Mutating a nanobody against a putative transposase

The target is a putative transposase, with this sequence: MLKAFKYRLYPTKPQVKDLERILELCRQLYNAALQERRDAYKKAKKTISACEQNNYLPEIRAEIPEYNRIHSQVLQDVIKRVDLAFKGFFRRVKARGKAGYHRFKGKGRYDSFTFPQAGTTGAKLQKDGKRVLIYGIGSVKIKLHRPLEGRVKTATIKRKVSIGTSSLSVRWNPSLCLQARRPSA

The starting binder is a nanobody, numbered sequentially rather than by an antibody scheme: QVQLVESGGGMVQPGGSLRLSCAASGFTYIFYYMSWVRRAPGKGPEWVSTISQFSRNTDYADSVKGRFTISRDNAKNTLYLQMNSLKPEDTALYYCAKSDYGGGGEYDYWGQGTQVTVSS

Backbone model:
Amino acid sequence: MLKAFKYRLYPTKPQVKDLERILELCRQLYNAALQERRDAYKKAKKTISACEQNNYLPEIRAEIPEYNRIHSQVLQDVIKRVDLAFKGFFRRVKARGKAGYHRFKGKGRYDSFTFPQAGTTGAKLQKDGKRVLIYGIGSVKIKLHRPLEGRVKTATIKRKVSIGTSSLSVRWNPSLCLQARRPSA
Amino acid sequence: QVQLVESGGGMVQPGGSLRLSCAASGFTYIFYYMSWVRRAPGKGPEWVSTISQFSRNTDYADSVKGRFTISRDNAKNTLYLQMNSLKPEDTALYYCAKSDYGGGGEYDYWGQGTQVTVSS
């Protein structure tokens, strides 16, 4: 069974900018893929598969070289999130006769990215327990309040925005969520 | 800023052909479906054709099916409309239009248009 381990990250200012840019690139891809599916279904009742949309990822990376800094697993997870949104929409239509489409993500509203197979690459906790190596970012400080147990399966980096009072700036407080398979009891 | 610049219009005889182009800038072109819309003199806008972002699904108004072909070159940020077997009814100002993510409005930007005139 999977257990979630959440840890706070302490990126440098350049690393924060890189993380924000990854989130923005994922947001743009999400919205484009969602729009393509909505319009195909709305206009012609056509469905577009996740496989079809994943086949365009090499072209996107060729045209926008910045996407090459983002691991393919992360981009495929963006497409999977779109796919899950549409599967949920269709279940509600079948059960209720109608349903609202999933919403586009406004700026800042795409707040996490995921490595679904992190055990091969993505986010690797270093031996010192004080740093995590994140693909496309580098080595980021992490605070382990409890030990990680088991073999990591997925890794999600999530932005948390702390909003201060009128005299404080908004701070970016990212976290790392690891889903790990526990050894047999 | 978003910019859409249409070109390739002109005068042509019935049965002739034209190729329209639209140069896009100021946004991440590959992520938006793109459309051609036309406005004949004294009439409101009429949708002509649409092409999707990734799968290149195309759709056409019934009045142009089989005669017009929409295409896009994502490397050059350019939209095309190949117009064959032109008729006097195709005379209009042709606009390139960028999709809107929001779903409430279909397009959020279009250019100044390029004039197509089909007459004997």

All structures and binding effects described here are computed predictions, not laboratory measurements.

The first variant puts methionine in place of Tyr101 in the binder's CDR3 loop, and predicted binding is improved. Tyrosine rests against target Asn31, Ala32, Gln35 and Phe104, and methionine keeps all but Ala32. Elsewhere, binder Glu106 gains a salt bridge to target Lys43. A flexible hydrophobic chain may settle here more easily than a rigid ring. This variant becomes the parent, the design on which further mutations are made.

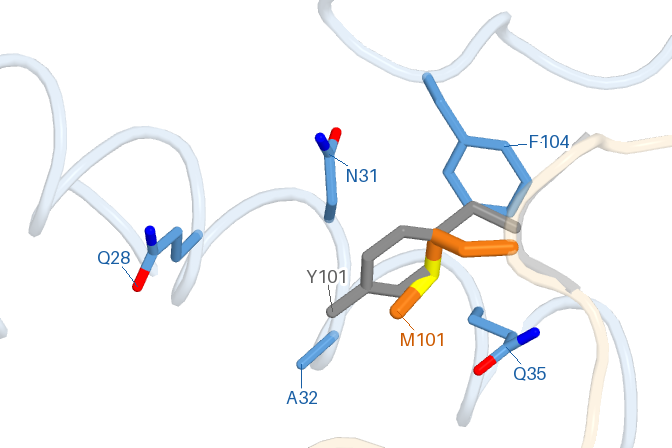
Methionine (orange) in place of Tyr101 (gray), with target Asn31, Ala32, Gln35 and Phe104 in blue. Throughout, dashed lines are the polar contacts of just the one model drawn; the text follows the consensus of the predictions, so the two can differ.

Tyrosine in place of Asn57, in CDR2, is expected to hurt binding badly. The asparagine only grazes target Ala40, Lys46 and Ile48, yet with tyrosine the binder cannot be placed reliably. There may be too little room for a ring.

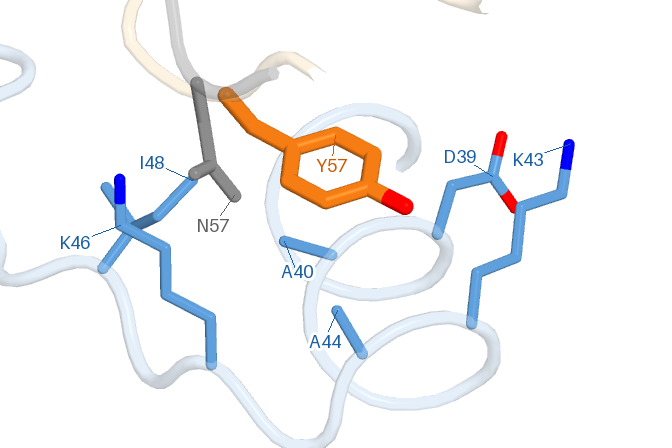
Tyrosine in place of Asn57, with target Ala40, Lys46 and Ile48.

With valine in place of Phe31, in CDR1, predicted binding is greatly reduced. Phenylalanine covers a mostly hydrophobic target patch made of Gln28, Leu29, Ala32, Ile64 and Tyr67. The variant yields no dependable model of the complex, perhaps because valine is too short, or branches too early, to fit this patch.

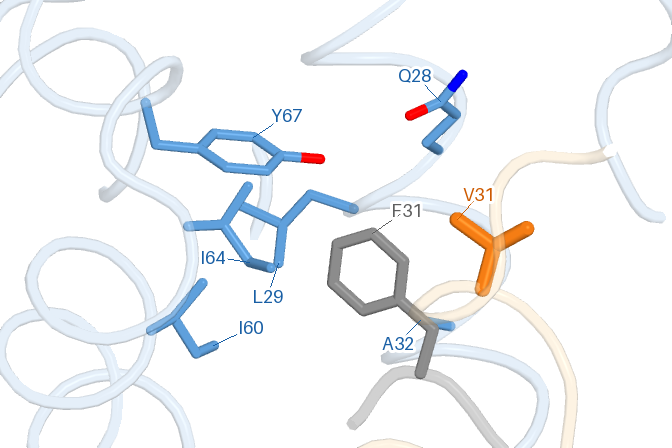
Valine in place of Phe31, with target Leu29, Ala32, Ile64 and Tyr67.

Leucine in place of Phe31 is expected to enhance affinity greatly. Of the ring's target partners, leucine retains only Ala32 and Ile64. However, binder Trp47 and Thr50 now meet target Lys43, and binder Phe54 reaches target Gln53. One reading is that leucine still reaches the hydrophobic patch while letting the rest of the nanobody sit more snugly. Leu31 joins Met101 in the parent.

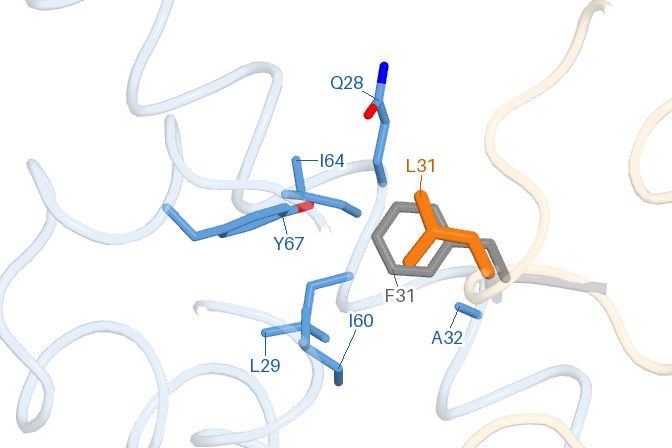
Leucine in place of Phe31, with target Leu29, Ala32, Ile64 and Tyr67.

Next comes tyrosine in place of Phe54, in CDR2, and the predicted effect is strongly negative. Phenylalanine nestles among target Leu29, Ala32, Ala33, Glu36, Gln53, Tyr56 and Ile60, while its backbone hydrogen bonds to Glu36. Tyrosine adds only a hydroxyl, but leaves the binding arrangement uncertain. This largely nonpolar pocket between helices probably lacks the space or a suitable partner for that group.

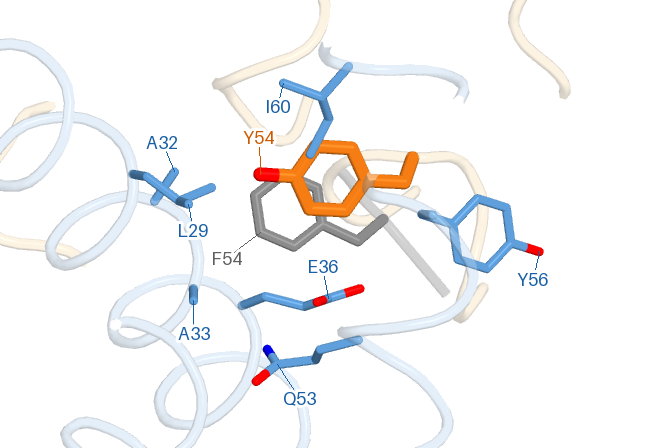
Tyrosine in place of Phe54, overlaid on the parent's pose, with target Leu29, Ala32, Ala33, Tyr56 and Ile60.

A variant with glutamate in place of Asp100, in CDR3, is far inferior by the score. The aspartate makes a backbone hydrogen bond to target Gln35, which glutamate could in principle keep, yet no trustworthy pose emerges. The contacts do not explain this result.

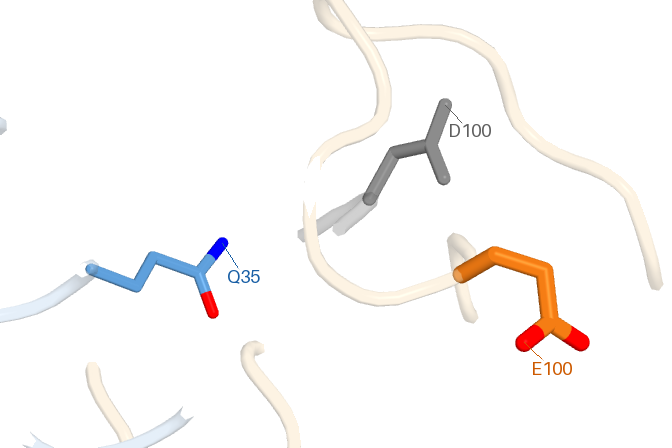
Glutamate in place of Asp100, with target Gln35.

Isoleucine in place of Asn57 is expected to reduce affinity sharply. In the current parent, the asparagine hydrogen bonds to target Lys46. Isoleucine's side chain cannot do that, and the binder's placement becomes unreliable. Taken with the tyrosine result, this suggests that the position suits a small polar residue.

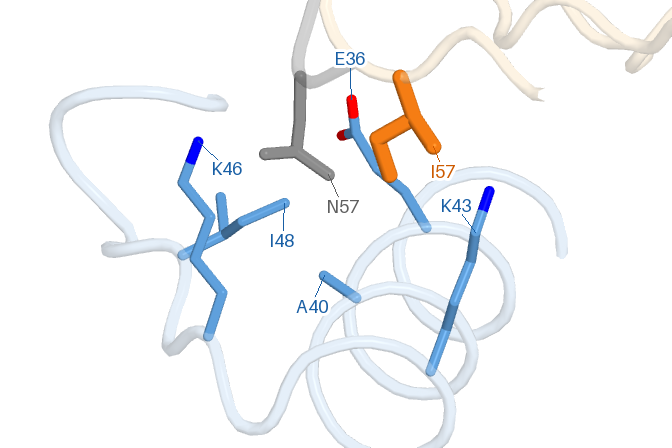
Isoleucine in place of Asn57, with target Ala40, Lys46 and Ile48.

Valine in place of Ser55, in CDR2, is expected to help binding. Serine hydrogen bonds to target Glu36 through both its side chain and its backbone. Valine keeps the backbone bond to Glu36 and lies against target Glu36, Ile48, Glu52, Gln53 and Tyr56. The added packing seems to outweigh the loss of the hydroxyl, and Val55 is carried forward in the new parent.

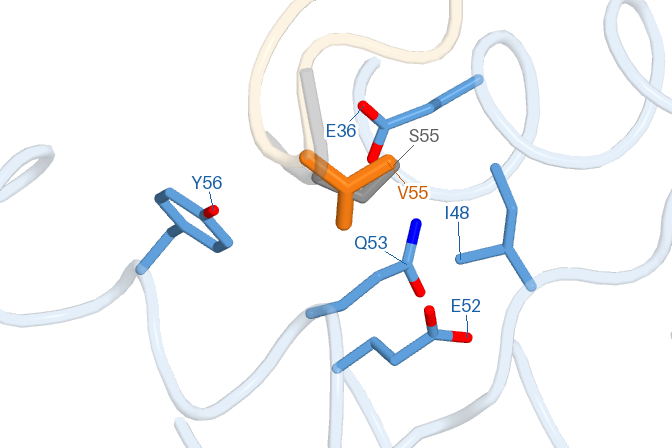
Valine in place of Ser55, with target Glu36, Ile48, Glu52, Gln53 and Tyr56.

With glutamine in place of Asp100, predicted binding is essentially unchanged. In this parent the aspartate only brushes target Gln35. Glutamine makes a backbone hydrogen bond to it, while binder Asn57 loses its bond to target Lys46. Glutamine is about as long as glutamate, so the earlier setback may reflect a negative charge held farther out, although the parents differ. Asp100 stays.

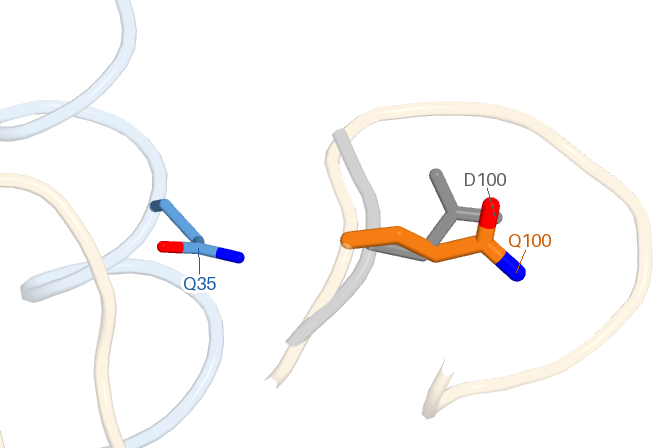
Glutamine in place of Asp100, with target Gln35.

Serine in place of Arg56, in CDR2, has a negative predicted effect. Arginine forms a salt bridge with target Glu59, whereas serine makes only glancing contact with target Glu36. Losing the charge pair is the likely cost, and the parent keeps its arginine.

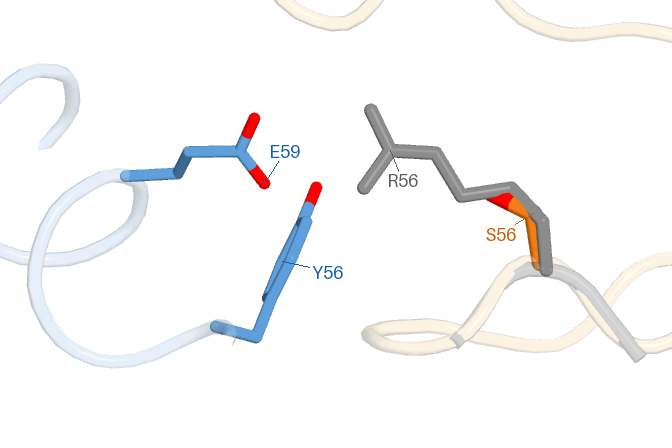
Serine in place of Arg56, with target Tyr56 and Glu59.

When aspartate takes the place of Ser52, also in CDR2, predicted binding is much reduced. Serine hydrogen bonds to target Glu36, while aspartate sets a negative charge beside that same carboxylate. Repulsion plausibly unsettles the surrounding interface, since binder Trp47 and Thr50 also part from target Lys43, and binder Asn57 loses its bond to target Lys46.

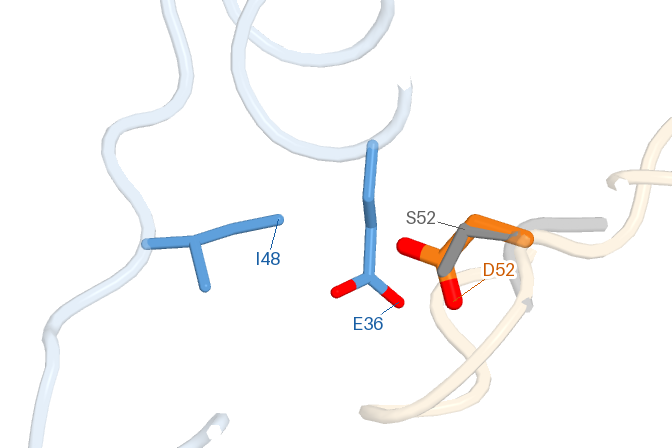
Aspartate in place of Ser52, with target Glu36 and Ile48.

Tryptophan in place of Tyr33, in CDR1, is far inferior to the parent by the score. Both rings lie against target Gln35 and Asp39, but only tyrosine hydrogen bonds to Asp39. Binder Trp47 and Thr50 again lose touch with target Lys43, so the larger ring may be propping the two surfaces apart.

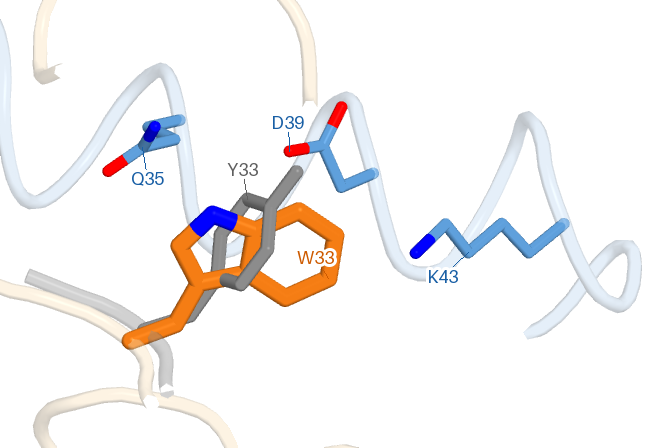
Tryptophan in place of Tyr33, with target Gln35, Asp39 and Lys43.

Serine in place of Tyr33 leaves predicted binding about the same. It gives up the ring's packing and the bond to target Asp39, but makes a backbone hydrogen bond to target Gln35. Binder Asp59 and Glu106 also no longer sit close to the like-charged Asp39, which may compensate. Tryptophan's problem therefore looks more like bulk than a missing hydrogen bond. The parent retains Tyr33.

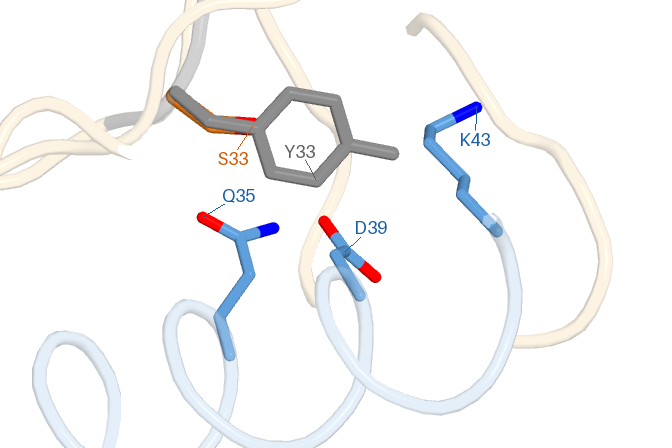
Serine in place of Tyr33, with target Gln35, Asp39 and Lys43.

Isoleucine in place of Thr50, in CDR2, is expected to reduce affinity. Either residue touches target Lys43, but with isoleucine, binder Trp47 and Asp59 both lose contact with that lysine. The larger, nonpolar side chain may crowd it away from these neighbours.

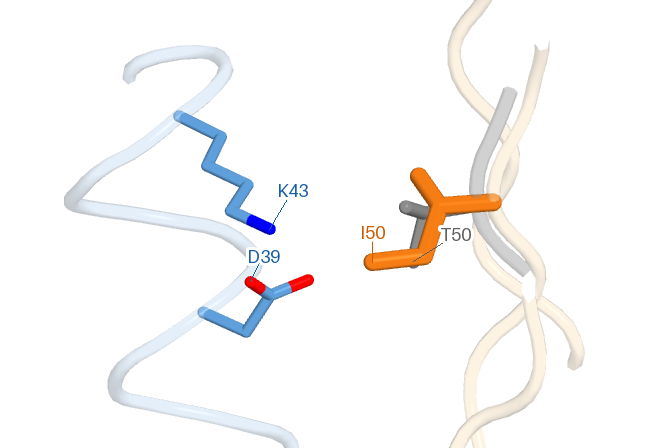
Isoleucine in place of Thr50, with target Asp39 and Lys43.

For isoleucine in place of Leu31, the predicted effect is negative. Leucine touches target Ala32 and Ile64, but its isomer reaches only Ala32, and binder Thr50 and Asp59 lose their packing against target Lys43. Like valine, isoleucine branches right next to the backbone, a shape that appears to suit this site less well.

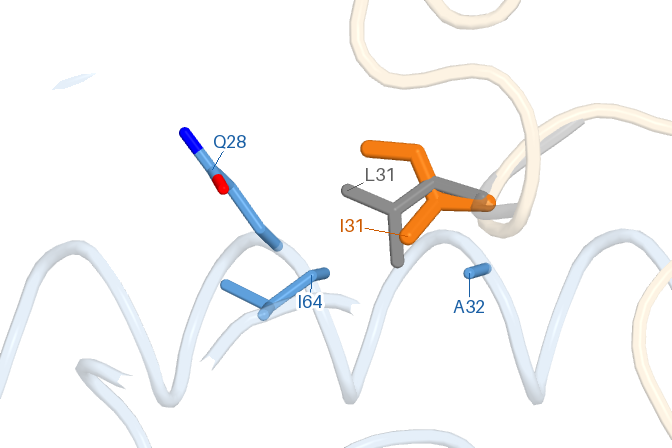
Isoleucine in place of Leu31, with target Gln28, Ala32 and Ile64.

The best design overall combines leucine in place of Phe31, valine in place of Ser55 and methionine in place of Tyr101. It is far superior to the starting nanobody by the score, and its interface is predicted with confidence.

Its sequence is: QVQLVESGGGMVQPGGSLRLSCAASGFTYILYYMSWVRRAPGKGPEWVSTISQFVRNTDYADSVKGRFTISRDNAKNTLYLQMNSLKPEDTALYYCAKSDMGGGGEYDYWGQGTQVTVSS

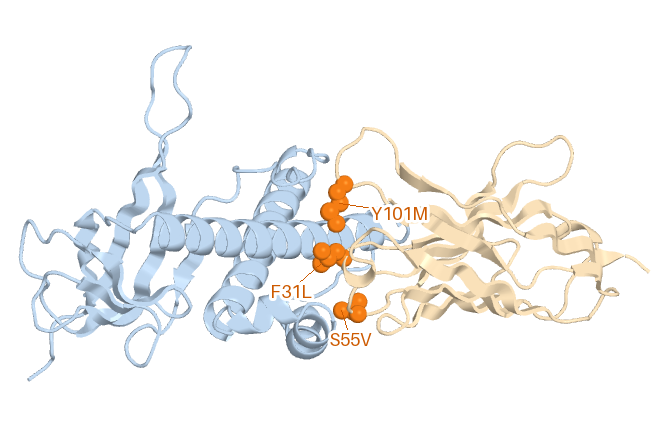
The whole final complex, with the target in pale blue, the binder in pale orange and the mutated side chains as orange spheres.

Against this mostly helical site, the predictions favor well-fitted hydrophobic side chains at four binder positions. Phe54 fills the pocket lined by target Leu29, Ala32, Ala33, Tyr56 and Ile60, and Val55 adds compact packing against target Ile48 and Tyr56. Leu31 spans target Ala32 and Ile64, while flexible Met101 lies by target Asn31, Gln35 and Phe104. Shape seems to matter more than size, since leucine and methionine each outperform a larger aromatic residue.

Around that core, the predictions favor polar groups that complement the target: a small hydrogen bond donor at binder position 52 for target Glu36, a positive charge at 56 for target Glu59, and a small polar residue at 57 for target Lys46. Threonine is preferred to isoleucine at 50, beside target Lys43. Binder position 33 accepts tyrosine or serine, and 100 accepts aspartate or glutamine.

On the binder, the predictions argue against an acid facing target Glu36, a hydroxyl on the ring at 54, valine or isoleucine at 31, tryptophan at 33, bulky or hydrophobic residues at 57, and glutamate at 100.